The target is a glutaredoxin domain-containing protein from the Terrabacteria group.

Target sequence (possibly one domain of the protein): MSERTTNDDGSPAGDGVTVYGATWCHDTKRSRALLERVGVAYSFVDIDRDNAAGQWVERHNGGGRSIPVIVLPDGTSMTEPGDEELETALQAAGSLN

Starting nanobody, numbered sequentially along the chain: QVQLVESGGGLVQAGGSLRLSCAASGFTFDNLIMHWYRQAPGKEREWVAAIEDEDGSTHYADSVKGRFTISRDNAKNTVYLQMNSLKPEDTAVYYCNVDEADSVDEEDWYWGQGTQVTVSA

Computed backbone of the complex, before any changes:
């Protein structure tokens, strides 16, 4: 069974938290570390390996490939959030345990 | 013990070039990502460039694309940043950073002491 992380246009396909980023990116790693530390499951989309996702990030940001871009189940999206901003948004979206 | 030593900074006129070096030693893991960051006075530390150990892939911040080139000498465990067409806004302390490619733990990130680059108008 194939499970899609993103749609054909690069947008999030699932109902959970989606992290667009790159494995080499410290800000991506910092946000992923927060999600793992607080026990929130997420899908990671590597924009170096998924061109449609990279283009989606560019359109979403209004140009440029600033990462990470994090999309929450309530539709909230954040670009390069600090840990405090991300944790606050997770609480508001009901994603924290 | 892990050590990162940056060198090559200095004072240069706008339009000029500098080459930074960062020598890394003491690491026990072999799949590294090496980065350059910079911090201008009164600003947050800003990512500049990265090079991956596994396949040599390079990545650049938009503000430096086409002007800066990151490279690595794997035999010497040294990363370089060739900076061309320098602008006054490139003035900053430049930091070398190394981490393990597959780890998200910030405790595994190692930083050098920095080298000052000053670009005069």
């Amino acid at each position: 069974m194939s499970e899609r992380t993103t749609n054909d246009d690069g947008s999030p396909a699932g109902d959970g938290v989606t992290v667009y980023g790159a494995t080499w990116c410290h800000d991506t790693k910092r946000s992923r570390a927060l999600l793992e530390r607080v026990g929130v499951a997420y899908s990671f989309v590597d924009i170096d390996r998924d061109n449609a996702a990279g283009q989606w990030v560019e359109r979403h940001n209004g140009g440029g490939r600033s990462i990470p871009v994090i999309v929450l189940p309530d539709g909230t999206s954040m670009t390069e959030p600090g840990d405090e901003e991300l944790e606050t948004a997770l609480q508001a979206a009901g994603s924290l345990n | 013990q892990v050590q990162l030593v940056e060198s090559g900074g200095g004072l240069v006129q706008a339009g000029g070039s500098l080459r930074l070096s960062c020598a890394a030693s003491g690491f026990t893991f072999d799949n590294l990502i090496m980065h350059w960051y910079r911090q201008a006075p009164g600003k947050e530390r800003e990512w500049v460039a990265a090079i991956e150990d596994e396949d040599g892939s390079t990545h650049y911040a938009d503000s430096v694309k086409g002007r800066f080139t990151i490279s690595r000498d794997n035999a010497k465990n040294t990363v370089y940043l060739q900076m061309n067409s320098l602008k006054p806004e490139d003035t900053a302390v430049y930091y070398c950073n190394v981490d393990e490619a597959d780890s998200v733990d910030e405790e595994d990130w190692y930083w050098g002491q920095g080298t000052q680059v000053t670009v005069s108008a």

All structures and binding effects described here are computational predictions, not measurements.

## Variant 1: E52Y+D99N

With E52Y+D99N, predicted association with the target deteriorates. In the starting design, binder E52 in CDR2 lies near the like-charged target D48, while D99 in CDR3 hydrogen-bonds to target H26 and forms a salt bridge with K29. The variant has no reliable pose. Losing the salt bridge may outweigh any relief of repulsion, but the two mutations cannot be separated.

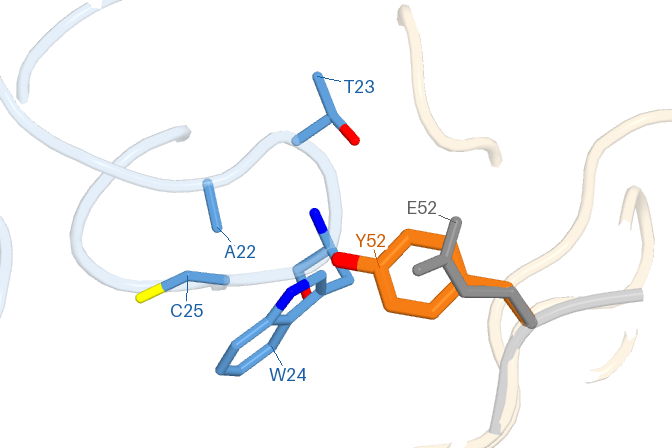
E52Y is overlaid on the earlier pose near target T23 and W24, with the old side chain gray, the new one orange and target residues blue. Each close-up shows one of several predicted models, with close polar atoms joined by dashes; the text follows the consensus of the predictions, so the two can differ.

## Variant 2: I33Y+V104S

I33Y+V104S is predicted to reduce binding. Binder I33 in CDR1 rests against target W24, and V104 in CDR3 lies against the helix carrying target K29, R32 and A33. No dependable pose emerges for the variant. Tyrosine may crowd W24, or the small, polar serine may cover the helix poorly.

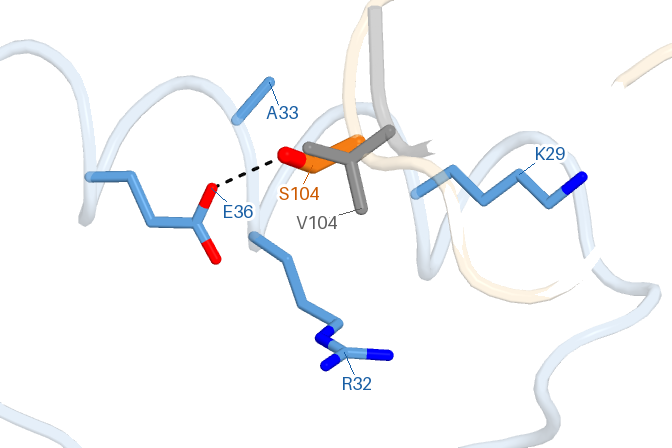
V104S is shown with target K29, R32, A33 and E36.

## Variant 3: I33W

The computed result for I33W is a setback. The isoleucine that touched target W24 becomes a much larger ring system, and the binder can no longer be placed with confidence. Together with the tyrosine variant, this suggests limited room at this position.

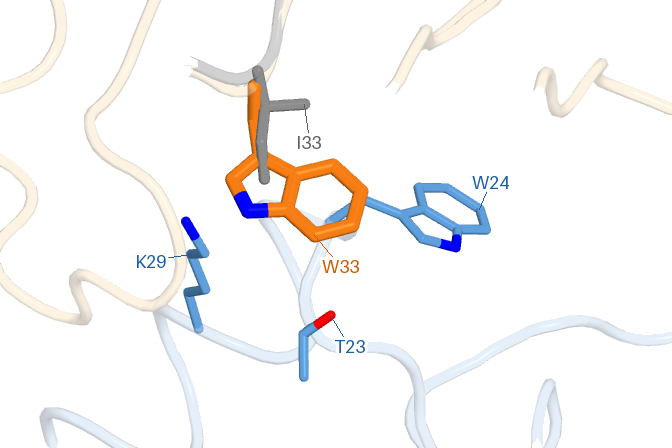
I33W is overlaid on the earlier pose beside target T23, W24 and K29.

## Variant 4: D53V+N97M

The D53V+N97M variant is predicted to bind the target far better. Binder position 53 in CDR2 makes no stable contact with either side chain. In CDR3, N97 hydrogen-bonds to target H26, whereas M97 packs against it. A flexible, nonpolar side chain may suit that ring better, although neither mutation is tested alone.

Other contacts shift too. Binder Y37 gains a hydrogen bond to target D27, and binder D102 gains packing and a backbone hydrogen bond with target T23. Binder E52 is no longer close to target D48, and hydrogen bonds from binder H59 to target W24 and binder S103 to target K29 disappear. Both mutations are carried forward.

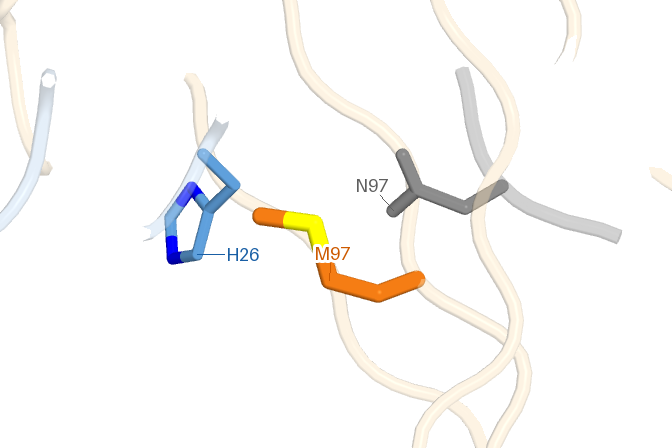
N97M is shown with target H26.

## Variant 5: H59I

With H59I, modelled association falls sharply relative to the best design so far. Binder H59 in CDR2 packs against target W24, and the isoleucine variant has no credible pose. A flat aromatic ring may fit against the tryptophan better than a branched aliphatic group does.

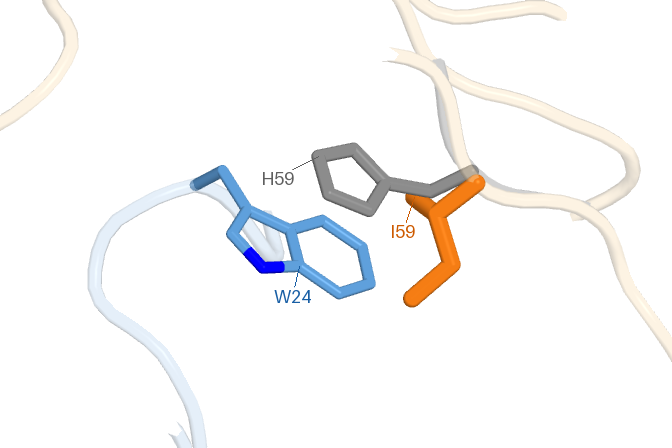
H59I is overlaid on the earlier pose beside target W24.

## Variant 6: I33L+D102E

I33L+D102E is predicted to reduce binding greatly. Binder I33 contacts target W24, while D102 holds target T23 through packing and a backbone hydrogen bond and pairs with target R32. The variant's placement is uncertain. Both mutations preserve chemical character, so branching or side-chain length probably matters at one or both positions.

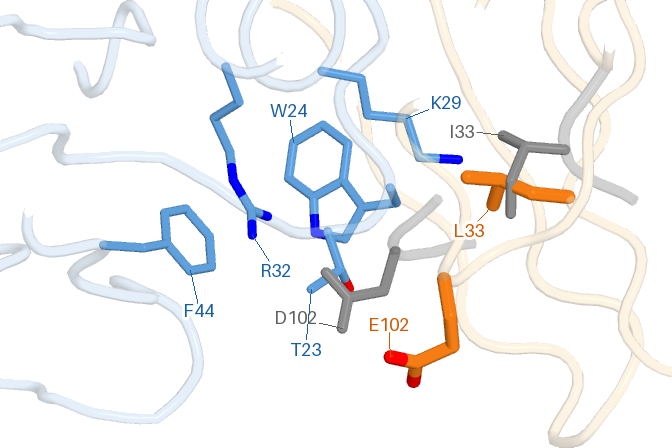
D102E and I33L are shown with target T23, W24, K29 and R32.

## Variant 7: A101E

For A101E, the prediction is an improvement. Binder A101 in CDR3 only grazes target T23 and K29. Glutamate reaches further, packing against T23 and hydrogen-bonding to it. The gain plausibly comes from giving this polar loop residue a partner at an underused position. A101E joins the best design so far.

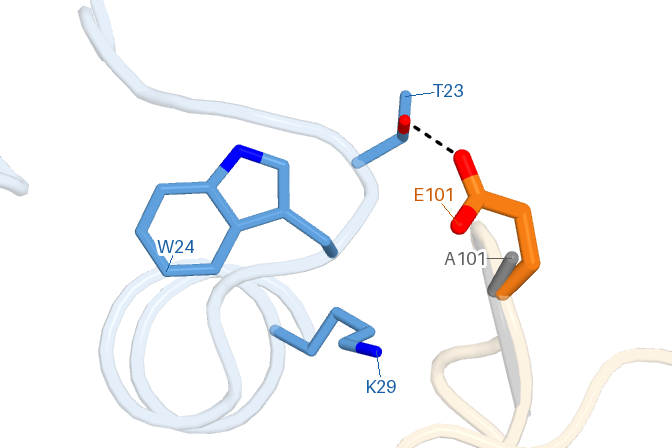
A101E is shown with target T23, W24 and K29.

## Variant 8: E52R+D102W

The E52R+D102W variant is expected to bind less well. Binder E52, which by now packs against target W24, becomes an arginine that pairs with target D48 but also approaches the positive R49. Binder W102 still touches target T23 but lacks aspartate's backbone hydrogen bond to it and salt bridge to R32.

Binder H35 and M97 also lose target H26, and binder Y37 loses its hydrogen bond to target D27. New contacts with target T23 and K29 apparently do not compensate.

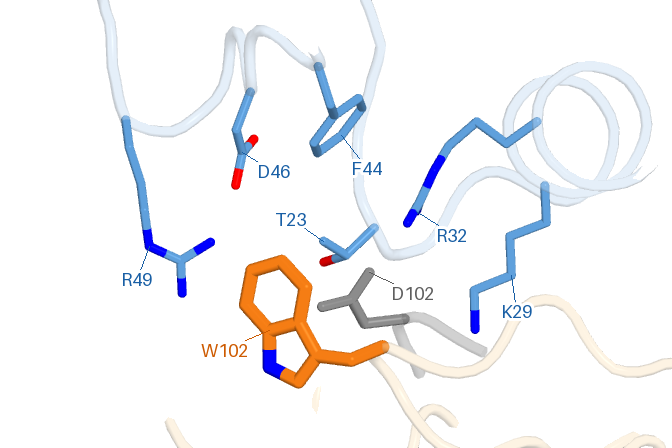
D102W is shown with target T23, K29, R32 and F44.

## Variant 9: E100Q+V104I

With E100Q+V104I, computed association improves. Binder position 100 in CDR3 keeps its backbone hydrogen bond to target K29 while shedding a charge. Binder I104 retains valine's contacts with target K29, R32 and A33 and extends to E36. Broader coverage of the helix is a plausible cause, though E100Q may contribute. Both mutations are retained.

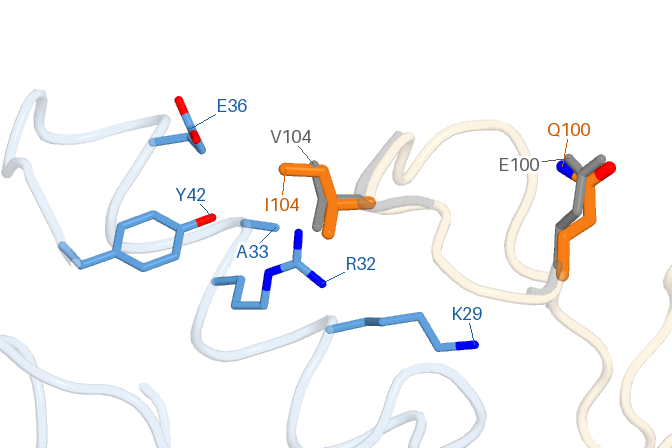
V104I and E100Q are shown with target K29, R32, A33 and E36.

## Variant 10: H59W+Q100D

H59W+Q100D is predicted to weaken binding substantially. Binder W59 still packs against target W24, and D100 keeps the backbone hydrogen bond to target K29. The losses lie elsewhere: binder H35 leaves target H26, binder D99 loses its hydrogen bond to that residue, and binder E52 leaves target W24. One or both mutations may shift how the binder sits.

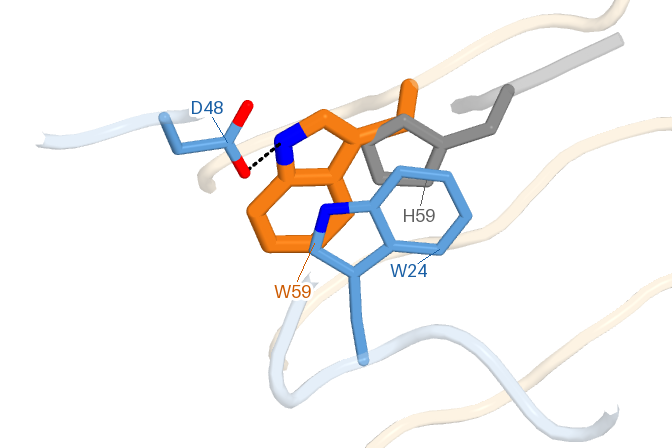
H59W is shown with target W24 and D48.

## Variant 11: E52R+H59W

The modelled effect of E52R+H59W is neutral, and neither mutation is adopted. Binder R52 gives up glutamate's contact with target W24 and finds no lasting partner, while W59 maintains the packing that histidine provided. Position 59 thus appears to accept a larger aromatic ring, at least in this pairing. That casts suspicion on Q100D in variant 10 and on D102W in variant 8.

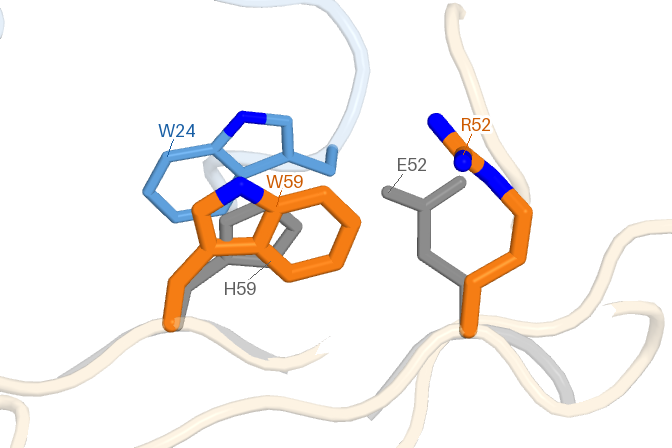
H59W and E52R are shown with target W24.

## Variant 12: S57T+Q100D

The S57T+Q100D variant is predicted to bind worse. Binder position 57 in CDR2 has no persistent target contact before or after, and D100 preserves the backbone hydrogen bond to target K29. However, binder D102 loses its hold on target T23 and R32. Aspartate at position 100 may disturb the already acidic CDR3 loop, although it is never tested alone.

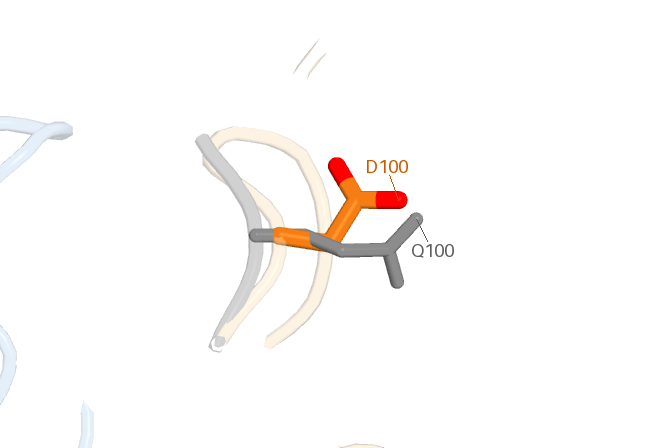
Q100D is shown with no target residue close enough to be drawn.

## Variant 13: L32A+H59W

With L32A+H59W, predicted association deteriorates markedly, and no reliable pose remains. Beforehand, binder H59 contacts target W24, while binder L32 in CDR1 makes no stable target contact. Because H59W is tolerated in variant 11, L32A is the likelier cause. Target contacts do not explain this, but the leucine may support the shape of the binder's loops.

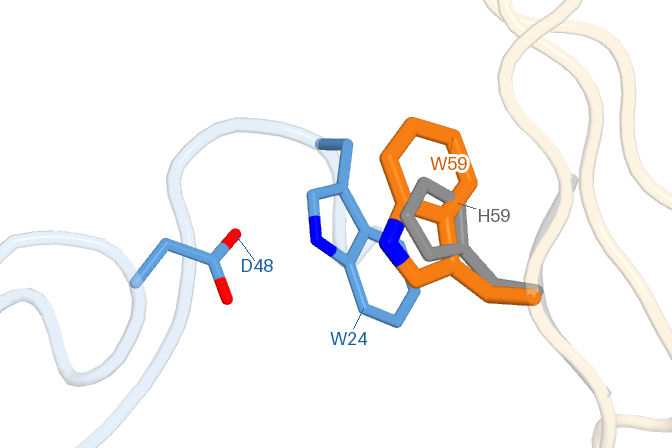
H59W is overlaid on the earlier pose near target W24 and D48.

## Variant 14: D99T

D99T is computed to cause a large loss of binding. Binder D99 packs against and hydrogen-bonds to target H26 and forms a salt bridge with K29. Threonine is uncharged, and the variant cannot be docked with confidence. This single mutation, along with D99N in variant 1, suggests that the carboxylate is an important anchor.

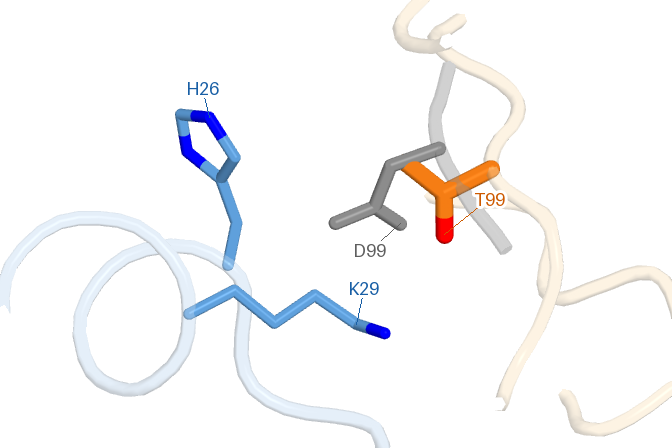
D99T is shown with target H26 and K29.

## Variant 15: E52F+D102L

The prediction for E52F+D102L is a major setback. Binder F52 keeps the contact with target W24. Binder L102 still touches target T23, but the backbone hydrogen bond and the salt bridge to target R32 are gone. Binder H35 also loses target H26, and binder I104 loses target A33. As in variant 8, a nonpolar residue seems a poor substitute for D102, though position 52 changes in both cases.

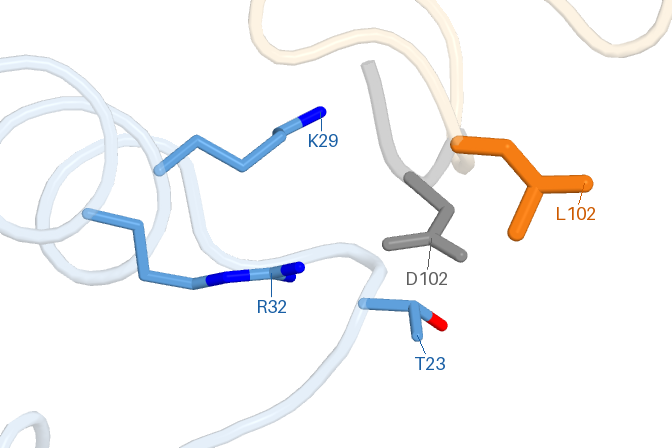
D102L is shown with target T23, K29 and R32.

## Variant 16: E106G

The E106G variant is expected to bind more weakly. In the best design so far, binder E106 in CDR3 packs against target A33 and forms a salt bridge with R37. Glycine keeps neither contact and may also loosen the loop.

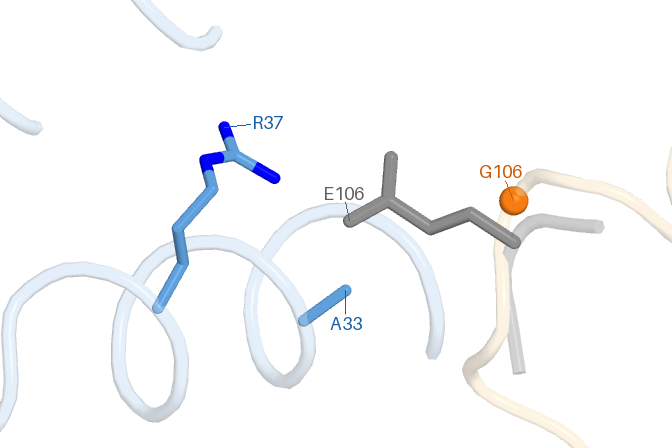
E106G is shown with target A33 and R37.

## The best design and the target's preferences

The best design overall is variant 9, which carries D53V+N97M+E100Q+A101E+V104I. It is predicted to bind far better than the starting nanobody, with moderate confidence in the modelled interface.

Final sequence: QVQLVESGGGLVQAGGSLRLSCAASGFTFDNLIMHWYRQAPGKEREWVAAIEVEDGSTHYADSVKGRFTISRDNAKNTVYLQMNSLKPEDTAVYYCMVDQEDSIDEEDWYWGQGTQVTVSA

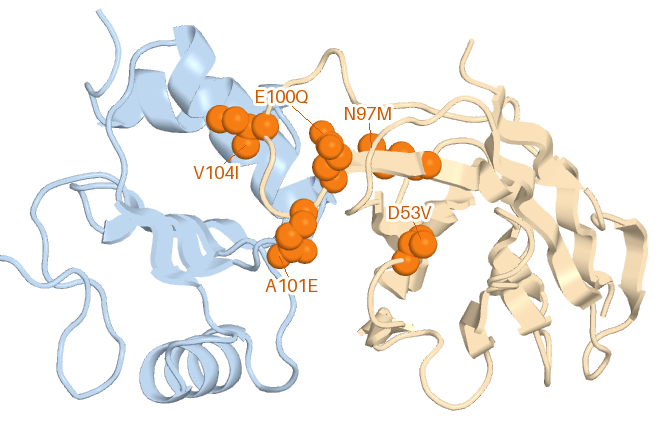
The final complex is shown with the target pale blue, the binder pale orange and the side chains that differ from the start as orange spheres.

The predictions favor close packing around two target rings. Target W24 is surrounded by binder I33, W47, E52 and H59, with isoleucine preferred at position 33 and an aromatic ring at 59. Target H26 meets binder H35, Y37, M97, D99 and W109, and Y37 also hydrogen-bonds to target D27. Methionine at 97 is favored, though only in combination with D53V.

Along the target's basic helix, the predictions favor well-placed acids: binder D99 for target K29, D102 for R32 and E106 for R37. Binder I104 and W109 add nonpolar cover on that helix, and E101 supplies a hydrogen bond to target T23 in the nearby loop.

The changes to avoid on this evidence are removing the acid at binder position 99 or 106, a bulky aromatic at 33 and isoleucine at 59. Replacing D102, shortening L32 or I104, and placing aspartate at 100 also appear unfavorable, though these are seen only in paired mutations. Negative charge is favored where it reaches a specific partner, and does not appear to help everywhere in CDR3.